# A nanobody against a bacterial NIPSNAP domain protein: mutant notes

The most distinctive residue of this site is an aspartate one helical turn ahead of two adjacent phenylalanines: a negative charge beside a greasy, aromatic patch. It belongs to a bacterial NIPSNAP domain-containing protein, the target here, and the binder is a nanobody. Nothing on this page comes from the lab: structures are computed, and each effect is called from how a structure prediction model rates the interface.

Target sequence: MNLRNILMDIHALEEDLIFFENKYGVRSETFYAVYSMGEEPEDDNWVLDFGEWGSVYKTWLVRQAEYRNEVQRIQQQTLTLNGLIQVIQSPVTQPIPA

Starting nanobody: DVQLVESGGGLVQPGGSLRLSCAASESISDARSLAWYRQGPGEQRELVAVIFGGGGTDYADSVKGRFTISRDNAKNMVYLLMSNLRPEDTAVYYCNRLRDKPWGQGTQVTVSS

Numbering runs sequentially along each chain as shown, not by an antibody scheme. The aspartate is target Asp16, and the phenylalanines are target Phe19 and Phe20. In the starting design, binder Arg99 (CDR3) lies against all three and forms a salt bridge with Asp16. Binder Phe52 (CDR2) sits on target Leu13, Ser55, Val56 and Thr59, while binder Asp58 (CDR2) pairs with target Lys58 and hydrogen-bonds to target Ser55. From the framework, binder Tyr37, Leu47 and Trp103 cover target Leu48 and Glu52.

## 1. D58N/R99Y

D58N/R99Y seems to diminish affinity, and the predicted drop is large. The best design so far remains the starting one. Before the change, binder Asp58 bridges to target Lys58 and binder Arg99 to target Asp16. Asn58 and Tyr99 are both uncharged, so neither salt bridge can form, which may be the reason. The model does not place either new side chain reliably.

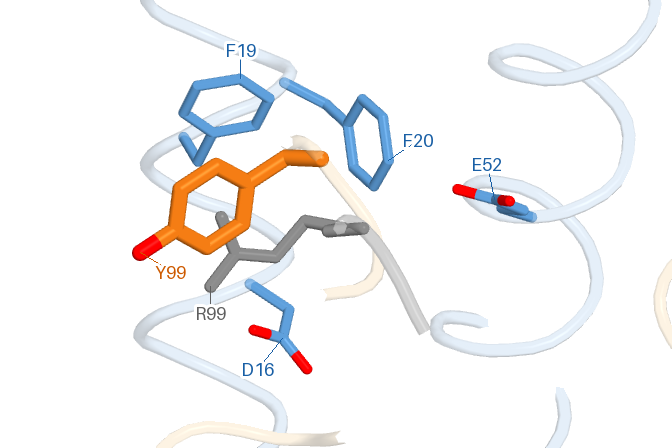
Close-up of R99Y, with the old binder side chain in gray, the new one in orange, and target Asp16, Phe19, Phe20 and Glu52 in blue. The close-ups each come from a single predicted structure, whose polar contacts are dashed; a bond that most other predictions lack is treated as absent in the text.

## 2. A31L/R99L

Binding with A31L/R99L is predicted to worsen, so the starting design is kept. Binder Ala31 (CDR1) only brushes target Asp9 and Ala12. Arg99 does far more, reaching both target phenylalanines and Asp16. Leucine could suit the phenylalanines but has no charge to offer Asp16, a plausible reason for the loss. The predicted arrangement of this mutant is uncertain, and the two substitutions cannot be separated.

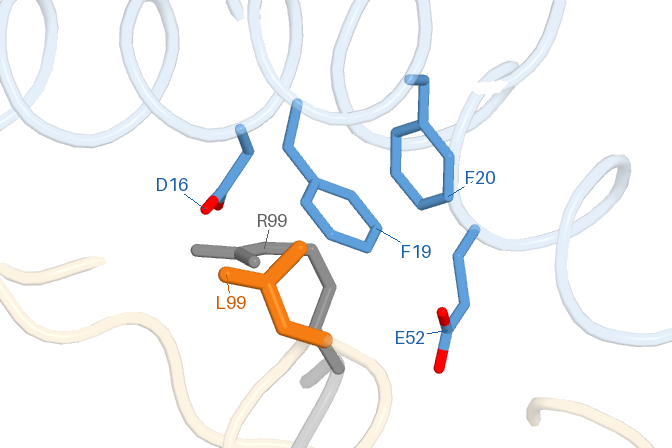
Close-up of R99L in the binder, with target Asp16, Phe19, Phe20 and Glu52.

## 3. G54R/D58P/R99H

Introducing G54R/D58P/R99H into the binder is predicted to lower its affinity for the target by a wide margin. The starting design still stands. Binder Gly54 (CDR2) makes only light contact with target Asp9 and Arg63, whereas Asp58 and Arg99 each hold a salt bridge. Proline cannot replace the first, and histidine, mostly neutral at ordinary pH, is a poor stand-in for the second. That may explain the fall, though the new contacts cannot be read with confidence.

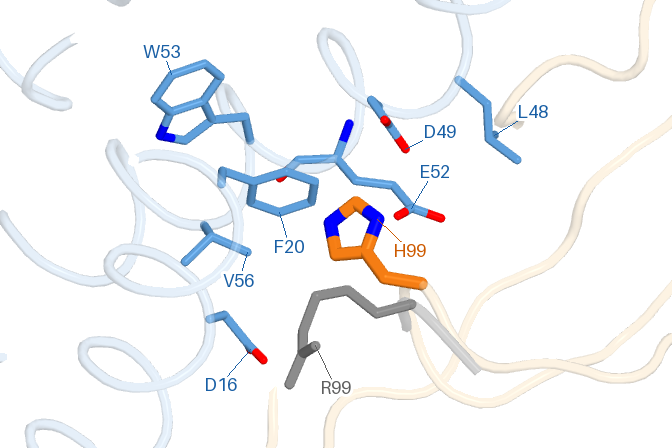
Close-up of R99H, the variant laid onto the earlier design's pose, with target Asp16, Phe20, Leu48, Asp49, Glu52, Trp53 and Val56.

## 4. F52Y/R99G

For the binder in complex with the target, the F52Y/R99G variant is predicted to be an affinity-enhancing change, and it becomes the best design so far. The binder settles differently. Tyr52 now lies on target Asp9, Leu13 and Thr59, and Gly99 makes only glancing contacts. Binder Arg32 (CDR1) takes over the salt bridge to target Asp16 and also reaches Glu15. Contacts from binder Gln44 and Leu47 are lost, as is the hydrogen bond from Asp58 to target Ser55. The gain may reflect Asp16 keeping a positive partner even without Arg99.

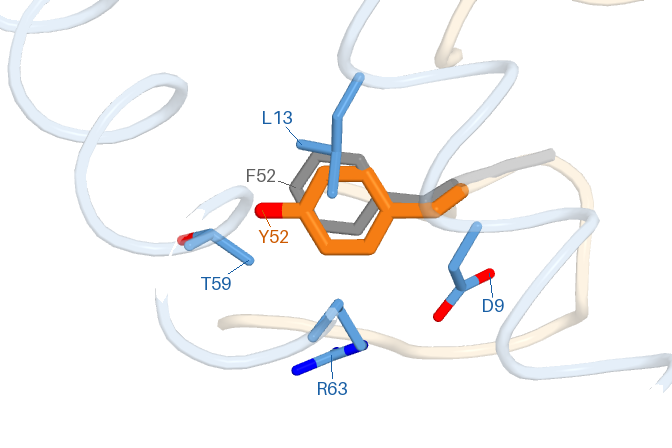
Close-up of F52Y, the old binder laid onto the new pose, with target Asp9, Leu13, Thr59 and Arg63.

## 5. R32P/Y52R/G99L

Substitution set R32P/Y52R/G99L, set against the best design so far: predicted to underperform it by far. The F52Y/R99G design is retained. There, binder Arg32 touches target Glu15, Asp16 and Phe19 and bridges to Asp16, while Tyr52 rests on Asp9, Leu13 and Thr59. Proline at 32 removes the positive charge facing Asp16, a likely part of the problem. With three changes at once and no dependable placement, the blame cannot be divided.

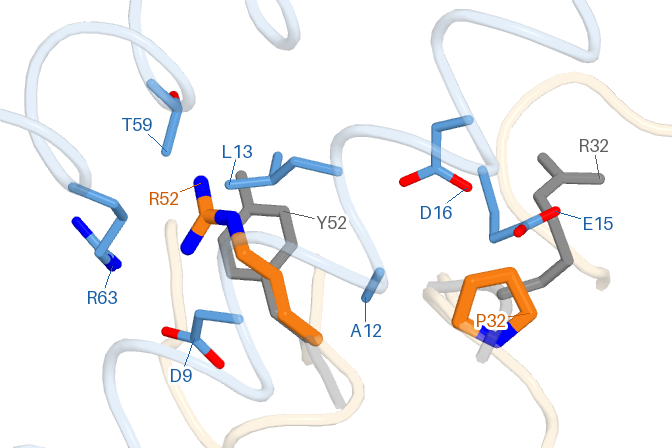
Close-up of Y52R and R32P, the variant laid onto the earlier design's pose, with target Asp9, Ala12, Leu13, Glu15, Asp16, Thr59 and Arg63.

## 6. R32M/G56Q

Once R32M/G56Q is introduced, the binder is predicted to become a much weaker one, and the F52Y/R99G design stays in place. Methionine is long like arginine but uncharged, so it cannot keep the salt bridge to target Asp16; this may account for some of the loss. Binder Gly56 (CDR2) contributes a backbone hydrogen bond to target Asp9. Whether that bond survives with glutamine is unclear, because the mutant's pose is not trustworthy.

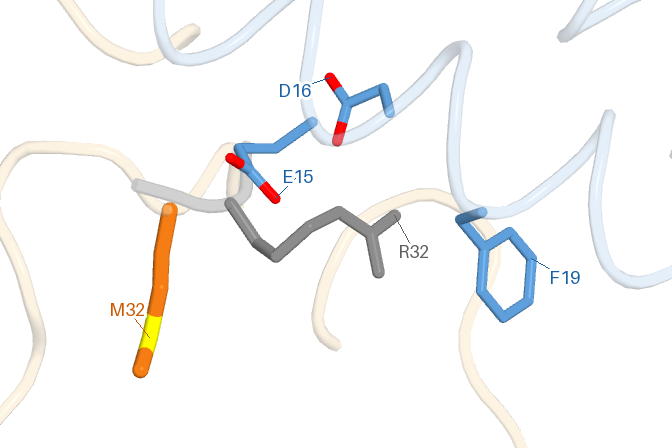
Close-up of R32M, the variant laid onto the earlier design's pose, with target Glu15, Asp16 and Phe19.

## 7. R32D/G99N

R32D/G99N seems to diminish affinity, again with a large predicted drop. The best design so far does not change. Arg32 is the binder's positive charge against target Glu15 and Asp16. Aspartate reverses that charge, so repulsion from the two acids is a reasonable explanation. Gly99 only grazes its surroundings, and what Asn99 does there cannot be told from the uncertain model.

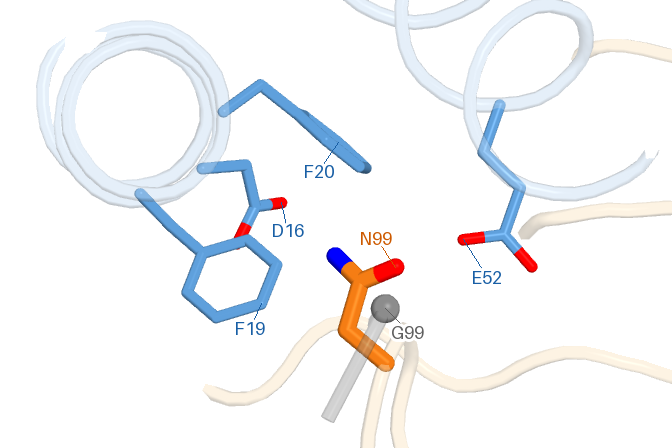
Close-up of G99N in the binder, with target Asp16, Phe19, Phe20 and Glu52.

## 8. R32S/T57G/D58L

Binding with R32S/T57G/D58L is predicted to worsen greatly, leaving the F52Y/R99G design as the reference. In that design, binder Thr57 and Asp58 (both CDR2) have only slight contact with target Arg63 and Thr59 respectively. Arg32 has the most to lose: serine is short and neutral and cannot replace its salt bridge to target Asp16. That is an inference, since the three substitutions were made together and none is placed with certainty.

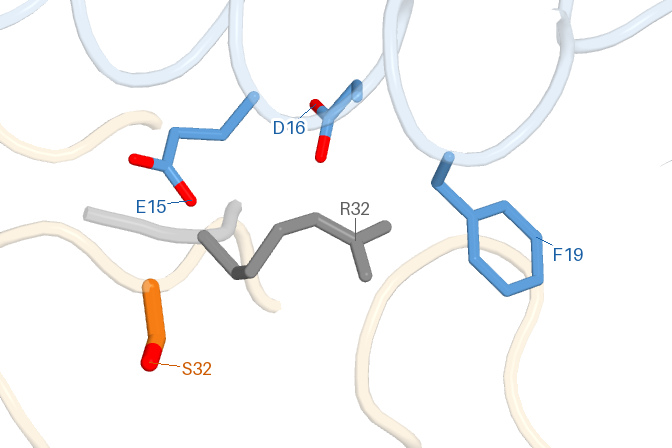
Close-up of R32S in the binder, with target Glu15, Asp16 and Phe19.

## 9. R32K/G54S

Introducing R32K/G54S into the binder is predicted to lower its affinity for the target by a large amount. The earlier design is kept. Lysine preserves the positive charge opposite target Asp16, so loss of charge cannot be the explanation here. Binder Gly54 gives a backbone hydrogen bond to target Asp9, and serine is only a little larger. The contacts do not settle which substitution does the harm, or why.

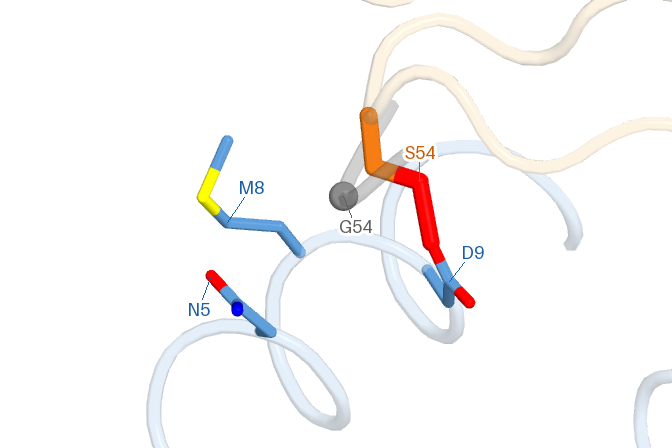
Close-up of G54S in the binder, with target Asn5, Met8 and Asp9.

## 10. G99S/D100V

For the binder in complex with the target, the G99S/D100V variant is predicted to be a strongly affinity-reducing change. The best design so far is still F52Y/R99G. Both positions are in CDR3, and both touch the target lightly: Gly99 near Phe19, Phe20, Lys23, Asp49 and Glu52, and Asp100 near Phe19. Such slim contacts do not explain so large a fall, and the mutant's own contacts are too uncertain to help.

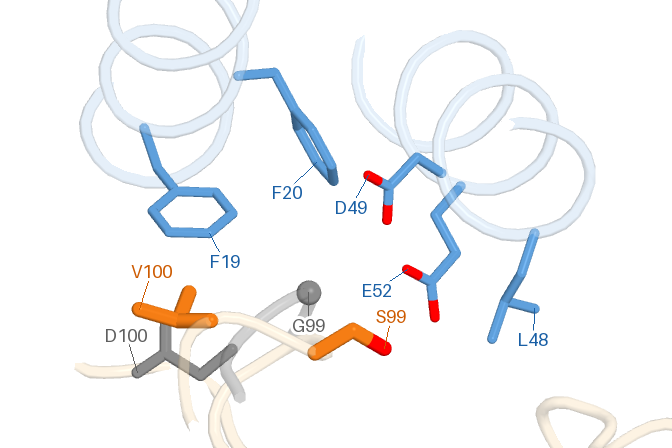
Close-up of G99S and D100V, the variant laid onto the earlier design's pose, with target Phe19, Phe20, Leu48, Asp49 and Glu52.

## 11. G54D/L98I

Substitution set G54D/L98I, set against the best design so far: predicted to fall far short of it. The reference is unchanged. Binder Leu98 (CDR3) lies against target Asp16 and Glu52, and isoleucine is a close match in size and greasiness. G54D is the more drastic swap, putting an acid where the glycine backbone bonds to target Asp9. Repulsion between the two acids may contribute, but the pair was not tested separately.

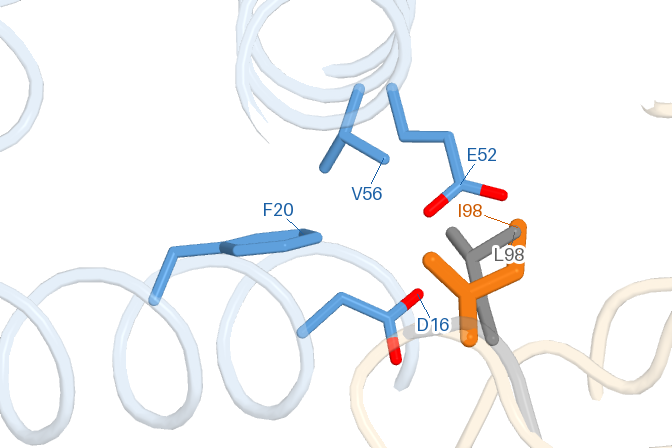
Close-up of L98I, the variant laid onto the earlier design's pose, with target Asp16, Phe20, Glu52 and Val56.

## 12. S33F/G99L

Once S33F/G99L is introduced, the binder is predicted to become a far weaker one, so F52Y/R99G carries on. Binder Ser33 (CDR1) hydrogen-bonds to target Asp16 through both its backbone and its side chain. Phenylalanine is much bulkier, and crowding at this close contact is a possible cause. Leucine replaces the lightly touching Gly99 at the same time, and neither new residue is positioned convincingly.

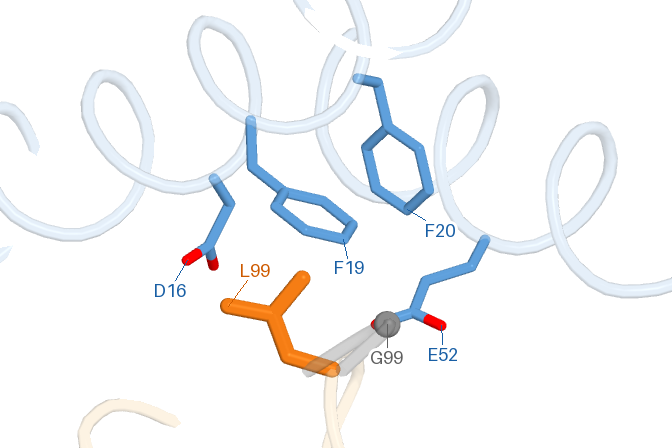
Close-up of G99L in the binder, with target Asp16, Phe19, Phe20 and Glu52.

## 13. S33Y/G55E/T57P

S33Y/G55E/T57P seems to diminish affinity, with another large predicted loss. The best design so far holds its place. Tyrosine, unlike phenylalanine, has a hydroxyl, but it is still far larger than the serine that bonds to target Asp16. Binder Gly55 (CDR2) offers a backbone hydrogen bond to target Asp9, and glutamate brings a negative charge close to that acid. Repulsion there may add to the damage, though the three effects remain entangled.

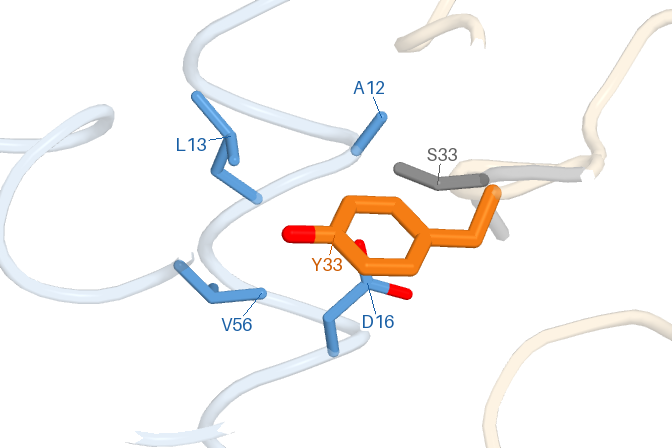
Close-up of S33Y, the variant laid onto the earlier design's pose, with target Ala12, Leu13, Asp16 and Val56.

## 14. A31I/Y52F

Binding with A31I/Y52F is predicted to worsen, and F52Y/R99G remains the design to beat. This time the contacts can be read. Phe52 stays on target Leu13 and Thr59 but loses Asp9, and Ile31 has no lasting contact where Ala31 had brushed Ala12 and Glu15. Phenylalanine lacks tyrosine's polar hydroxyl, which may make it a poorer neighbor for Asp9. Ile31 could share the blame.

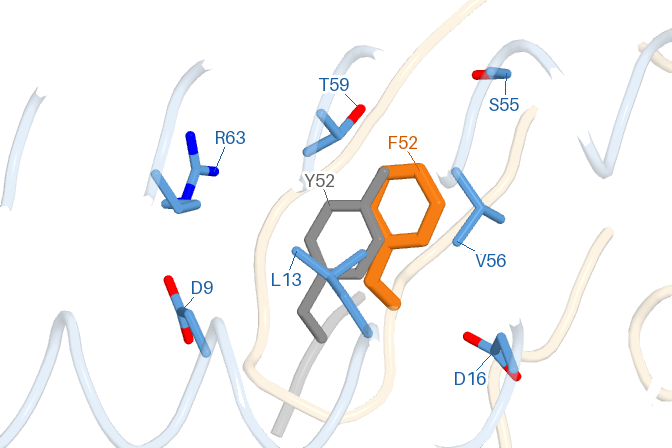
Close-up of Y52F in the binder, with target Asp9, Leu13, Asp16, Ser55, Val56, Thr59 and Arg63.

## 15. Y52R/G54L

Introducing Y52R/G54L into the binder is predicted to lower its affinity for the target, so the reference does not move. On paper there are gains: Arg52 forms a salt bridge with target Asp9, and Leu54 covers target Met8. The costs are the backbone hydrogen bonds from binder Gly54, Gly55 and Gly56 to Asp9, and Arg32's packing against Asp16. Arg52 also comes near target Arg63, a like charge. The new salt bridge probably does not repay these losses.

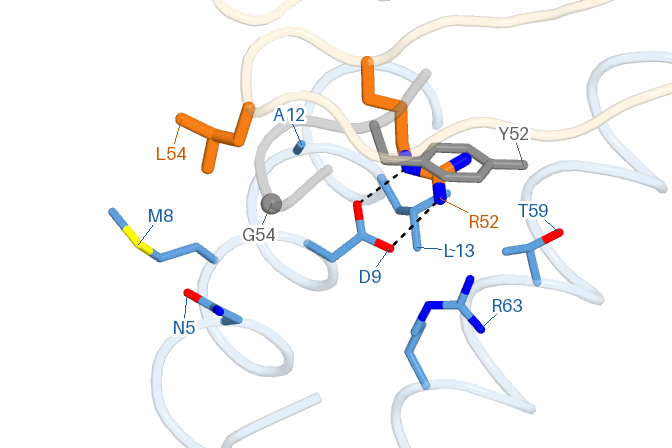
Close-up of Y52R and G54L in the binder, with target Asn5, Met8, Asp9, Ala12, Leu13, Thr59 and Arg63.

## 16. A31E/D58N

For the binder in complex with the target, the A31E/D58N variant is predicted to be an affinity-enhancing change, and it becomes the best design so far. The visible differences are small. Glu31 still grazes target Ala12 but no longer Glu15, and Asn58 touches Ser55 lightly where Asp58 had touched Thr59. These contacts do not explain the improvement, nor do they show which substitution matters.

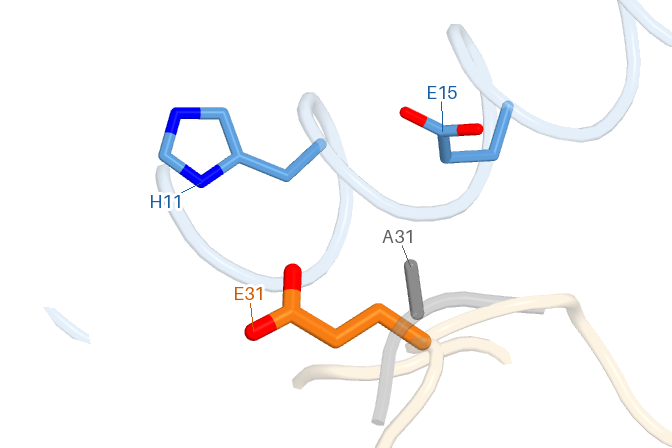
Close-up of A31E in the binder, with target His11 and Glu15.

## 17. G53S/G56A/G99R

Substitution set G53S/G56A/G99R, set against the best design so far: predicted to outperform it, and so carried forward. The binder shifts again. Arg99 returns to target Phe19 and Phe20, bridges to Asp16 and adds a backbone hydrogen bond to Glu52. Arg32 moves its salt bridge from Asp16 to Glu15. Ala56 keeps its backbone bond to Asp9 and gains packing on Asp9 and Arg63, while Ser53 still makes only light contact. Two arginines now answer two acids, a likely source of the gain, although the three changes came together.

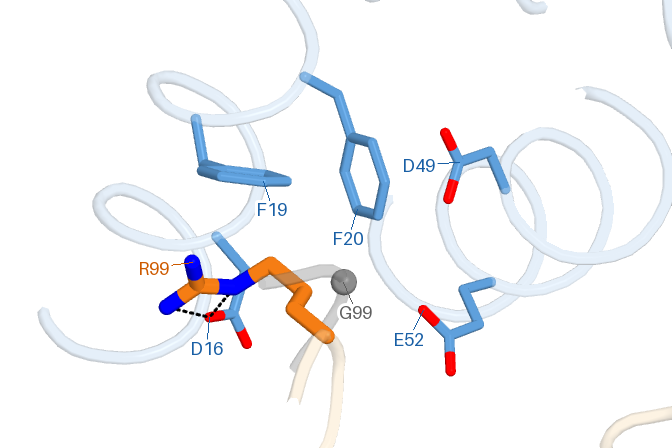
Close-up of G99R in the binder, with target Asp16, Phe19, Phe20, Asp49 and Glu52.

## 18. S29A/R32K

Once S29A/R32K is introduced, the binder is predicted to become neither a tighter nor a weaker one, and the previous design is kept. Position 29 (CDR1) has no steady contact before or after. Lys32 retains the salt bridge to target Glu15, and this preserved charge probably explains much of the tolerance. Some contacts do change: Tyr52 loses its hydrogen bond to Asp16 but gains packing on Thr59, and Gln44 loses its hydrogen bond to Asp44.

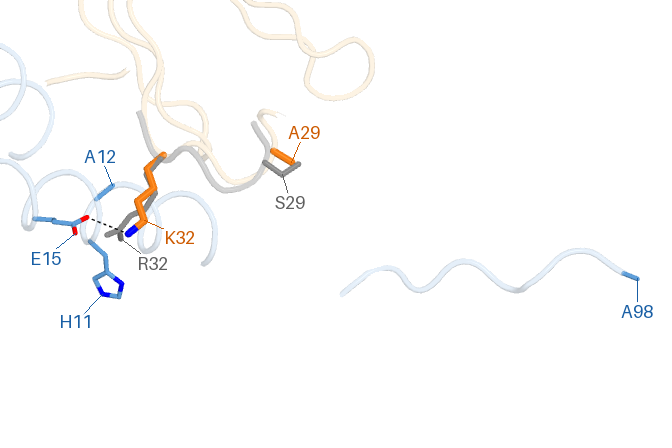
Close-up of R32K and S29A in the binder, with target His11, Ala12, Glu15 and Ala98.

## The overall best design

The G53S/G56A/G99R mutant is the overall best. It is predicted to be far better than the starting design, though its modelled interface earns only moderate confidence. It differs from the start by A31E, F52Y, G53S, G56A and D58N, with Arg99 restored.

Final sequence: DVQLVESGGGLVQPGGSLRLSCAASESISDERSLAWYRQGPGEQRELVAVIYSGGATNYADSVKGRFTISRDNAKNMVYLLMSNLRPEDTAVYYCNRLRDKPWGQGTQVTVSS

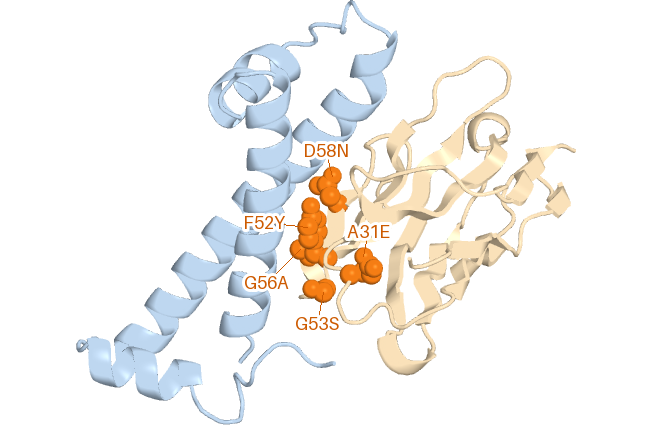
The whole final complex, target in pale blue and binder in pale orange, with the side chains that differ from the start as orange spheres.

## What this target wants from a binder

Every mutant changed at least two positions, so these lessons are what the predictions favor, not proven rules.

The acidic helix calls for positive charge. Position 99 favors arginine, which serves target Asp16 and the two phenylalanines together. Glycine is workable there when Arg32 covers Asp16 instead. Position 32 favors a basic residue: proline, methionine, aspartate and serine all appear in losing mutants. Lysine is tolerated in the final design but fell alongside G54S earlier, so arginine is the safer choice.

Around target Asp9, positions 54 to 56 favor small residues whose backbones can hydrogen-bond. Alanine fits at 56. Larger or acidic replacements in this stretch are best avoided, and even serine at 54 belongs to a losing pair. Position 52 favors tyrosine, with phenylalanine and arginine doing worse in the later pose. Position 33 favors a small serine beside Asp16 over bulky aromatics.

Asparagine at 58 and glutamate at 31 are part of the final design, but their own value is unproven; D58N also appears in a losing mutant. Binder Tyr37, Leu47, Leu98 and Trp103 cover target Leu48 and Glu52. Of these only Leu98 was varied, in a losing pair, so keeping all four is the cautious course.